# Mutating a minibinder against a Bifidobacterium ImmA/IrrE metallo-endopeptidase

The surface covered by the binder consists of strands and adjoining loops, where hydrophobic side chains lie among acidic and polar ones. It belongs to an ImmA/IrrE family metallo-endopeptidase from Bifidobacterium, and the sequence shown may be one domain of that protein.

Target sequence: MDGRNVTLDRRMSYECMRRAVELTRPAPHIFEEELPENINGVYDELTHIIIIDPRLNERQKRCTLAHELLHWTHGDARCQSQYDDKAETHVRKETATLLINPFDYIQSERVYEGEAFLVAVDLNVTVGVLEDYRSILEDAPTLAVETKGCPQSSFLASPTLSAALRLHS

Starting minibinder: MDKARRILEILRKALIALDISPEEKRRILEAIEEIVRKPLPGDPEEFVRRLAKFFRKLPPSDPEVEIRWRFFRHAAERILEE

Predicted complex (target, then binder):
Amino acid sequence: MDGRNVTLDRRMSYECMRRAVELTRPAPHIFEEELPENINGVYDELTHIIIIDPRLNERQKRCTLAHELLHWTHGDARCQSQYDDKAETHVRKETATLLINPFDYIQSERVYEGEAFLVAVDLNVTVGVLEDYRSILEDAPTLAVETKGCPQSSFLASPTLSAALRLHS
Amino acid sequence: MDKARRILEILRKALIALDISPEEKRRILEAIEEIVRKPLPGDPEEFVRRLAKFFRKLPPSDPEVEIRWRFFRHAAERILEE
Repeated sequence: MDGRNVTLDRRMSYECMRRAVELTRPAPHIFEEELPENINGVYDELTHIIIIDPRLNERQKRCTLAHELLHWTHGDARCQSQYDDKAETHVRKETATLLINPFDYIQSERVYEGEAFLVAVDLNVTVGVLEDYRSILEDAPTLAVETKGCPQSSFLASPTLSAALRLHS
Repeated sequence: MDKARRILEILRKALIALDISPEEKRRILEAIEEIVRKPLPGDPEEFVRRLAKFFRKLPPSDPEVEIRWRFFRHAAERILEE
């Protein structure tokens, strides 16, 4: 687990993420292979292998790889086909804050009037990642102030404004 | 044969992680040990093919068993390509 880091940027394509991983040591090994129904990607702590379903589109692959890479950085082990619920919840939140810039989010919600699919496409994420991001905002209302006229100083004090888009190291 | 030992260790760990009966695990592990007792083939691909036959003898395809096989196969292939 020591030294498990990959610097990811919310603007990276799937192929850029794969290349970043290939240049990192230590690194997980990424393969593409069709997976059973309803499984987009998996990570295995026993082998340090990530498998991504090649049938996914670019947005899906990007989000899925970021998610599995975060499991790798945490050393998350599967128990009876799934991760601990806390580990999975943590990784979903980290994926959303990695891939979504809060200022881009505010603008996209205004432009598309909250239509989830259009916002997700605009932000280059899946609807699932967008929904995870919205869930974070429901837990921290100060981030959702763009539509409610929140005081300017409250907005600047938001804890996620300064820490977004960072992987643990 | 260092590669063979590494591949067998991954297989052993994968089998322990499977949700199958302890008796089934014991039989599979014994069969693997019998393969290892013999001189290993000079062809690493043939070694992996022998092991794949045992993996396919696992109980009916559960999604977890199939996913474990995929992880094992990729790991073994990577080691052989070193």

The 82-residue binder engages this surface mainly through its fourth helix. All structures and binding changes here are computed, with nothing measured in the laboratory. Each trial mutates the current lead, the best design so far, and is compared with it.

## Trial 1: arginine 68 to lysine, phenylalanine 71 to alanine, alanine 76 to isoleucine

All three mutations lie in helix 4. Arg68 forms a salt bridge with target Asp44, Phe71 rests on target Val42, Tyr43, Asp44, Ile49 and Ile51, and Ala76 has no steady partner. The variant is predicted to bind far more loosely than the starting design. It finds no reliable placement, so its contacts cannot be read. Removing the ring plausibly empties the middle of the interface, although no mutation is tested alone.

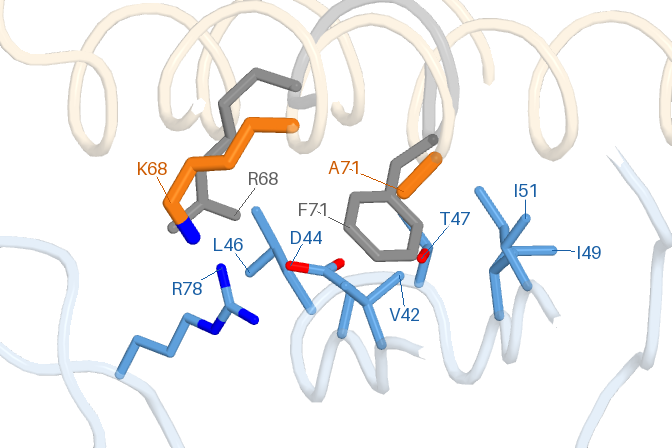
Phenylalanine 71 to alanine and arginine 68 to lysine near target Asp44, Ile49 and Ile51, with old side chains gray, new ones orange and target residues blue. Here and below, any dashes link polar atoms that lie close in one sampled model; the discussion ignores those that don't recur across predictions.

## Trial 2: aspartate 19 to asparagine, arginine 70 to leucine

Asp19 sits in a loop without steady target contact. Arg70, in helix 4, forms a salt bridge with target Glu33 and a hydrogen bond to the Glu34 backbone. The computed outcome is a gain in binding, and the variant becomes the current lead. Leu70 keeps only nonpolar contact with Glu33, while binder Pro63 reaches target Pro36. The polar bonds seem dispensable, but the gain could come from either mutation.

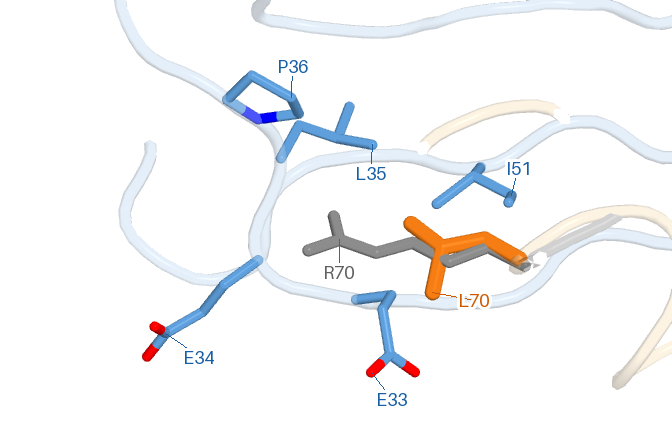
Arginine 70 to leucine beside target Glu33, Glu34 and Leu35.

## Trial 3: proline 39 to tyrosine

Binder Pro39, in helix 2, has no lasting contact with the target. Under this mutation, predicted affinity rises, and Tyr39 is carried forward. The tyrosine finds no partner either, but binder Ile67 gains target Ile39 as Leu70 eases off target Glu33. The effect is presumably indirect, perhaps because replacing proline lets the helix settle differently.

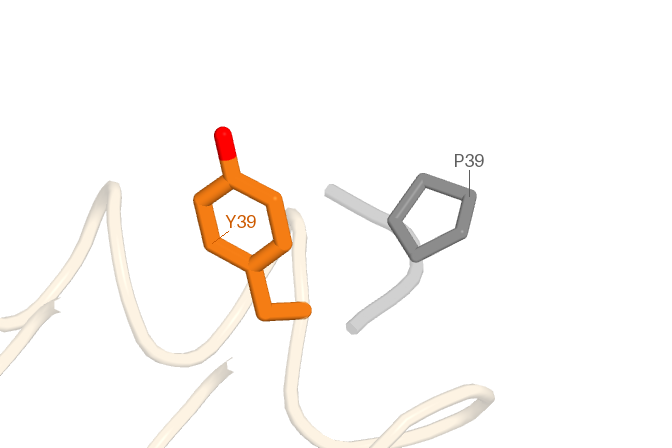
Proline 39 to tyrosine, with the old binder laid onto the new pose and no target residue close enough to draw.

## Trial 4: lysine 13 to valine

Lys13, in helix 1, lies against target Leu46. With valine in its place, modelled binding is reduced. Val13 still touches Leu46, while binder Arg68 now approaches the like charge of target Arg78. That repulsion, or valine's poor fit to helices, may contribute.

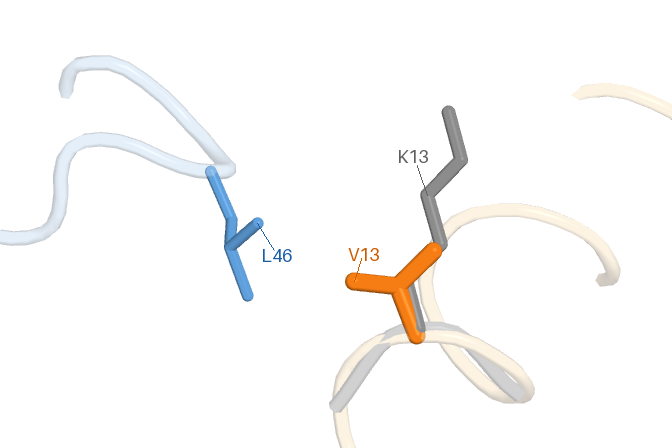
Lysine 13 to valine beside target Leu46.

## Trial 5: glutamate 66 to methionine, phenylalanine 71 to glutamine

In helix 4, Glu66 only grazes target Pro36, while Phe71 covers the central strands. The variant looks like a far worse binder in the prediction. Met66 settles against Pro36, but Gln71 retains only target Asp44 and Ile51. A polar amide is probably a poor cover for this largely hydrophobic patch.

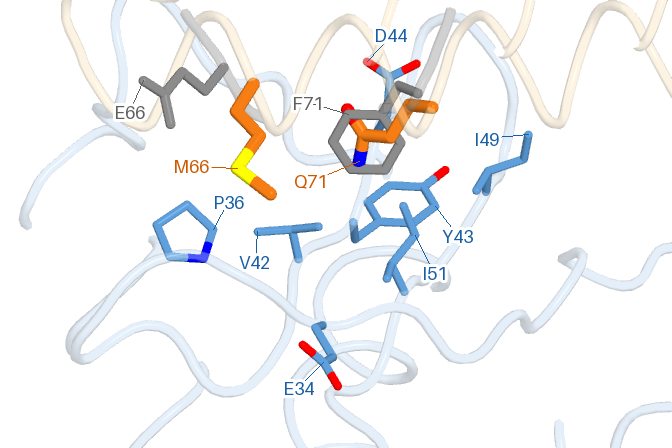
Phenylalanine 71 to glutamine and glutamate 66 to methionine, with target Pro36, Asp44 and Ile51.

## Trial 6: isoleucine 10 to lysine, asparagine 19 to alanine, phenylalanine 71 to leucine

Ile10, in helix 1, brushes target Leu46 and Thr47, Asn19 now touches target Ser81, and Phe71 occupies its central patch. When modelled, the complex is strongly destabilized. Lys10 has no steady partner, Ala19 shifts to target Gln80, and Leu71 keeps target Asp44, Ile49 and Ile51 but loses Val42 and Tyr43. Hydrophobicity alone may not suffice at 71, though the new charge at 10 could also be responsible.

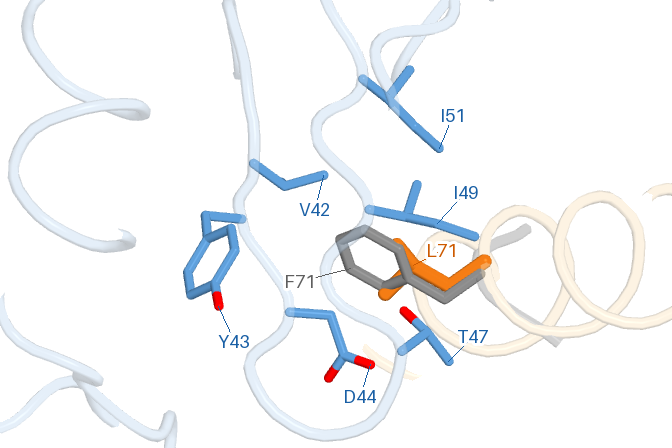
Phenylalanine 71 to leucine over target Asp44, Ile49 and Ile51.

## Trial 7: arginine 73 to aspartate

Arg73, in helix 4, forms a salt bridge with target Glu33. The mutant is predicted to be looser than the current lead. Asp73 makes no steady contact. Reversing the charge removes an attraction and places an acid near an acid, which likely explains the loss.

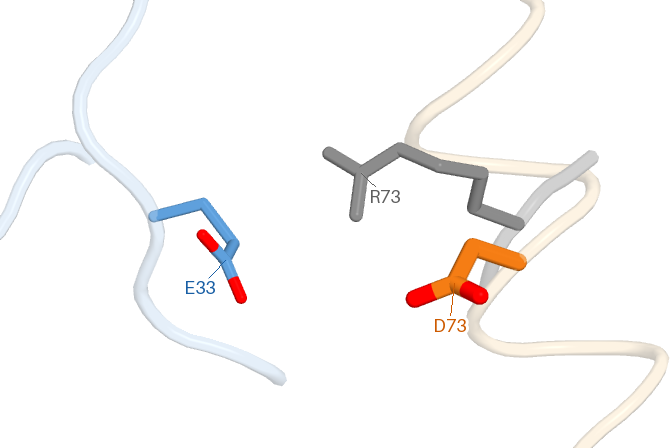
Arginine 73 to aspartate near target Glu33.

## Trial 8: lysine 13 to glutamate, glutamate 64 to arginine

Lys13 touches target Leu46, and Glu64, in helix 4, pairs with target Arg78. The computed outcome is no real change in binding, and the current lead stays. Glu13 still meets Leu46, suggesting that a long side chain of either charge serves. Arg64 lies against target Ser81 and Gln82, with a backbone hydrogen bond involving Ser81, which may offset the lost salt bridge.

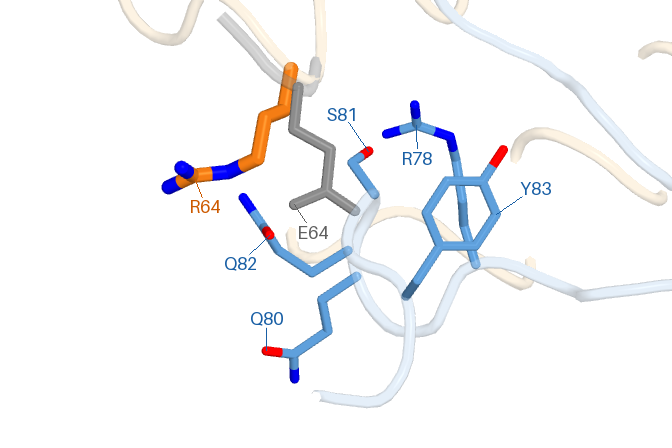
Glutamate 64 to arginine near target Arg78, Ser81 and Gln82.

## Trial 9: isoleucine 10 to glutamine, lysine 25 to isoleucine, phenylalanine 71 to asparagine

Ile10 skims target Leu46 and Thr47, Lys25 in helix 2 has no steady partner, and Phe71 spans the strands. Under these mutations, predicted affinity falls sharply. Positions 10 and 25 change little in their contacts, whereas Asn71 holds only target Asp44. As with glutamine, a polar residue seems to leave the patch poorly covered.

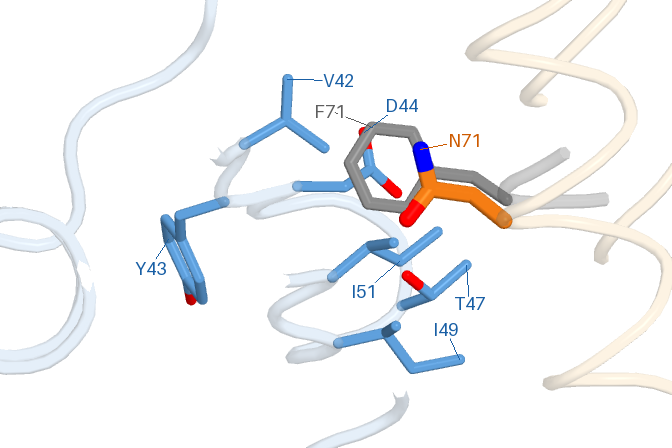
Phenylalanine 71 to asparagine, with target Val42, Asp44, Ile49 and Ile51.

## Trial 10: isoleucine 16 to alanine, arginine 68 to histidine, phenylalanine 71 to tryptophan

Ile16, in helix 1, makes no regular target contact, while Arg68 and Phe71 both meet target Asp44. With these mutations applied, modelled binding is greatly reduced. No dependable pose emerges. Tryptophan may be too bulky for the site, but the other mutations cannot be excluded.

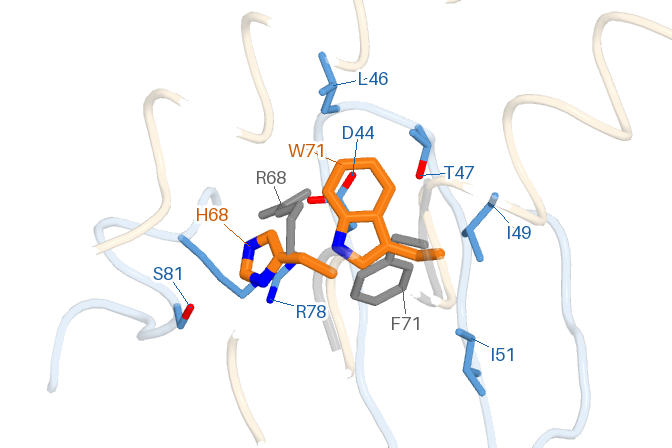
Phenylalanine 71 to tryptophan and arginine 68 to histidine near target Asp44, Ile49 and Ile51.

## Trial 11: isoleucine 16 to phenylalanine, arginine 68 to methionine, phenylalanine 71 to valine

Ile16 again starts without a partner, Arg68 with its bridge to target Asp44, and Phe71 on the strands. The variant is predicted to bind neither better nor worse, and is not kept. Phe16 and Met68 make no steady contact, while Val71 sits on target Asp44, Thr47 and Ile49. Neither ring nor bridge appears indispensable. Valine, which branches at its first side-chain carbon (β-branching), may suit this spot.

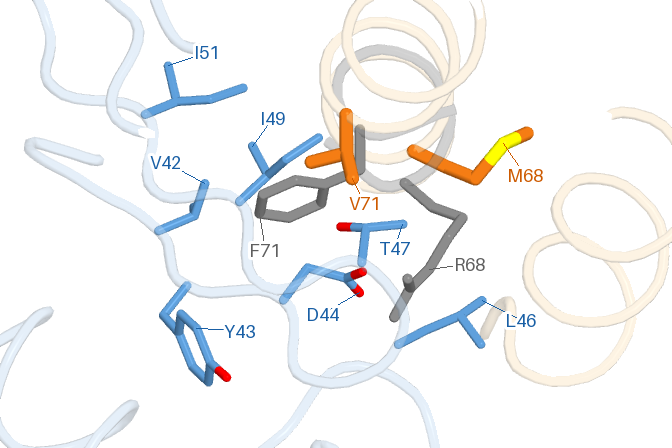
Phenylalanine 71 to valine and arginine 68 to methionine near target Asp44, Thr47 and Ile49.

## Trial 12: lysine 25 to tyrosine

Lys25, in helix 2, has no persistent target contact. With tyrosine there, the modelled complex is greatly destabilized. Tyr25 finds no partner either. Binder Arg68 nears target Arg78, but the contacts do not explain so large a loss.

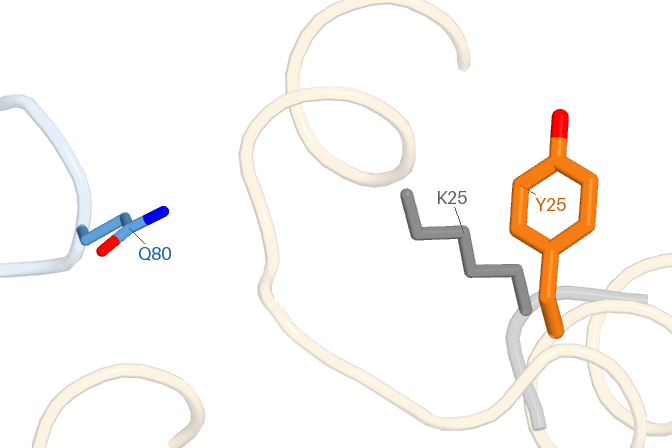
Lysine 25 to tyrosine, with target Gln80.

## Trial 13: leucine 18 to arginine

Leu18 lies in a loop, with no steady hold on the target. The mutant is expected to bind far more loosely. Arg18 also lacks target contacts, so the interface offers no explanation. The leucine may support the binder's own fold.

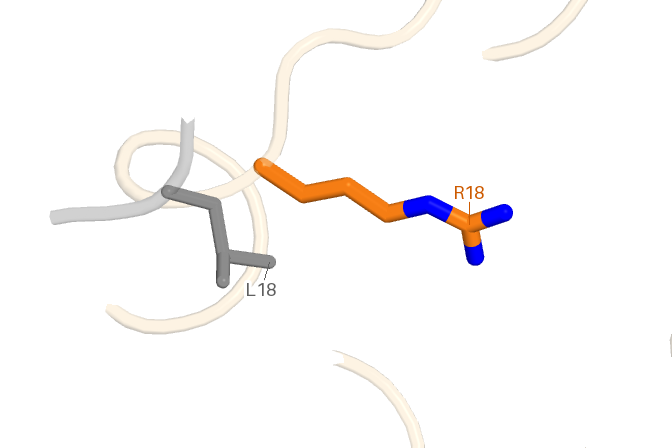
Leucine 18 to arginine, with no target residue close enough to draw.

## Trial 14: glutamate 64 to methionine, alanine 75 to aspartate, arginine 78 to glutamine

Along helix 4, Glu64 pairs with target Arg78 and Ala75 touches target Thr47. The binder's own Arg78 lies on target His29 and Phe31, hydrogen bonding to the histidine. The predicted outcome is a large loss of binding. Met64 trades the bridge for contact with target Ser81, Gln78 preserves the arginine's contacts, and Asp75 presses on target Thr47 and Ile49. Burying a charge there is a likely, though unisolated, cause.

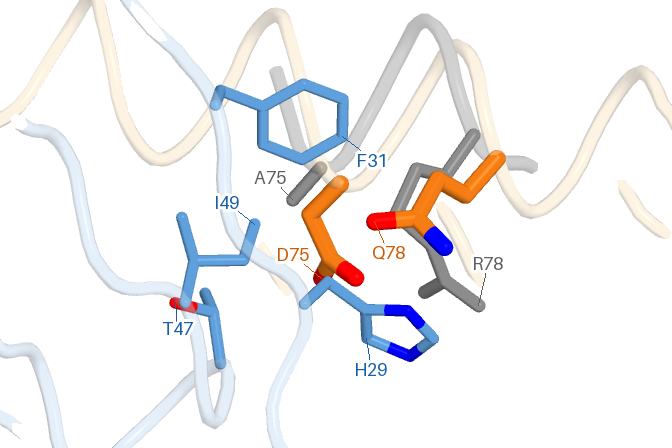
Arginine 78 to glutamine and alanine 75 to aspartate, with target His29, Phe31, Thr47 and Ile49.

## Trial 15: leucine 15 to tyrosine, leucine 70 to phenylalanine, alanine 75 to methionine

Leu15, in helix 1, has no steady partner, Leu70 lightly touches target Glu33, Glu34, Leu35 and Ile51, and Ala75 meets target Thr47. Under these mutations, computed affinity drops. Tyr15 gains no partner, Phe70 rests more firmly on Glu33, Leu35 and Ile51, and Met75 stays on Thr47. Binder Ile67 loses target Ile39, however, so the added bulk may shift the helix.

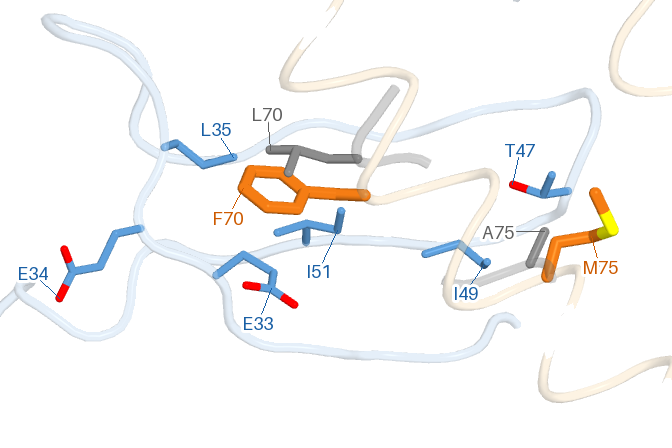
Leucine 70 to phenylalanine and alanine 75 to methionine, with target Glu33, Leu35, Thr47 and Ile51.

## Trial 16: leucine 18 to histidine

The loop residue Leu18 has no regular target partner. With histidine substituted, predicted binding is reduced, though less than with arginine. His18 makes no steady contact either. Both results fit an internal role for a hydrophobic residue here.

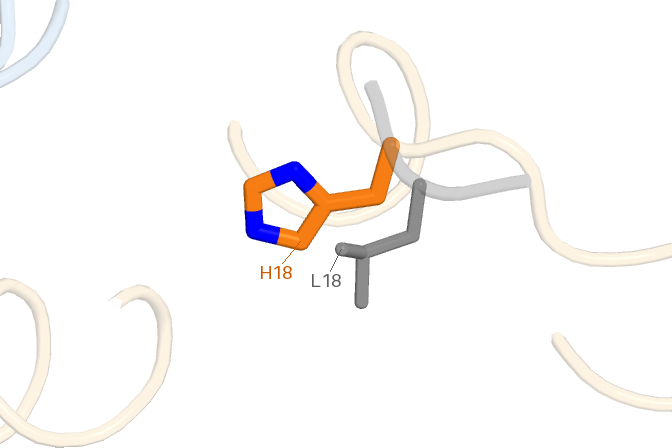
Leucine 18 to histidine, with no target residue near enough to show.

## Trial 17: glutamate 46 to arginine, phenylalanine 71 to isoleucine, arginine 78 to leucine

Binder Glu46, in helix 3, has no steady target contact. Phe71 covers the strands, and binder Arg78 meets target His29 and Phe31. The variant looks like a better binder in the prediction and becomes the current lead. Arg46 has no partner, while Ile71 takes the same contacts as valine: target Asp44, Thr47 and Ile49. Leu78 gives up the hydrogen bond but adds Ile49 to His29 and Phe31, and binder Arg73 loses its salt bridge. Joint hydrophobic cover of Ile49 may underlie the gain, although no mutation can be credited alone.

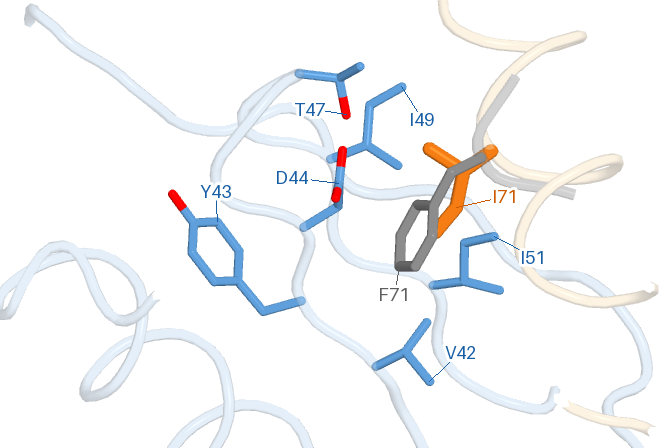
Phenylalanine 71 to isoleucine over target Asp44, Thr47 and Ile49.

## The final design and the target's preferences

The design from trial 17 is the best overall, with a confidently modelled interface and predicted binding far better than at the start. It carries Asn19, Tyr39, Arg46, Leu70, Ile71 and Leu78.

Final sequence: MDKARRILEILRKALIALNISPEEKRRILEAIEEIVRKYLPGDPERFVRRLAKFFRKLPPSDPEVEIRWLIFRHAAELILEE

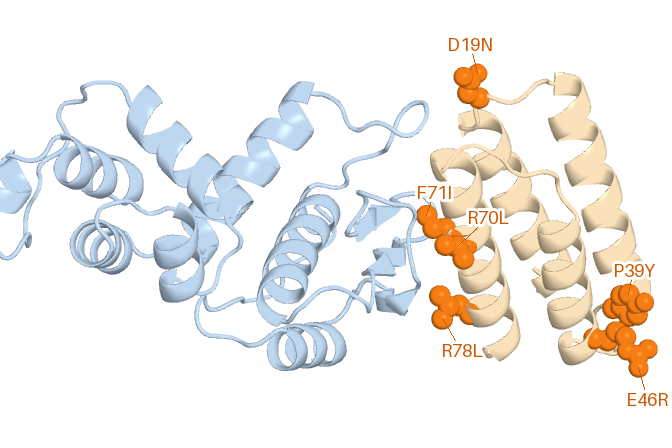
The final complex, with the target pale blue, the binder pale orange and side chains that differ from the start as orange spheres.

The predictions favor a largely hydrophobic face on helix 4. Position 71, over target Asp44, Thr47 and Ile49, suits β-branched isoleucine or valine, or the original phenylalanine. Variants with alanine, leucine, tryptophan or an amide there fare far worse, always alongside other mutations. Leucine is favored at 78, against target His29, Phe31 and Ile49, and at 70, beside target Glu33, while a small alanine fits at 75 against target Thr47.

Binder Pro63 and Ile67 cover target Pro36, with Ile67 also reaching Ile39 and Val42, and binder Lys13 meets target Leu46. The polar links join binder His74 to Glu33, Glu64 to Ser81 and Arg68 to Asp44, although the last two seem replaceable.

The predictions argue against an acid at binder position 73 or valine at 13 and, less certainly, against charge or bulk at 75. Away from the interface, they favor keeping Leu18 and Lys25 and having tyrosine in place of proline at 39.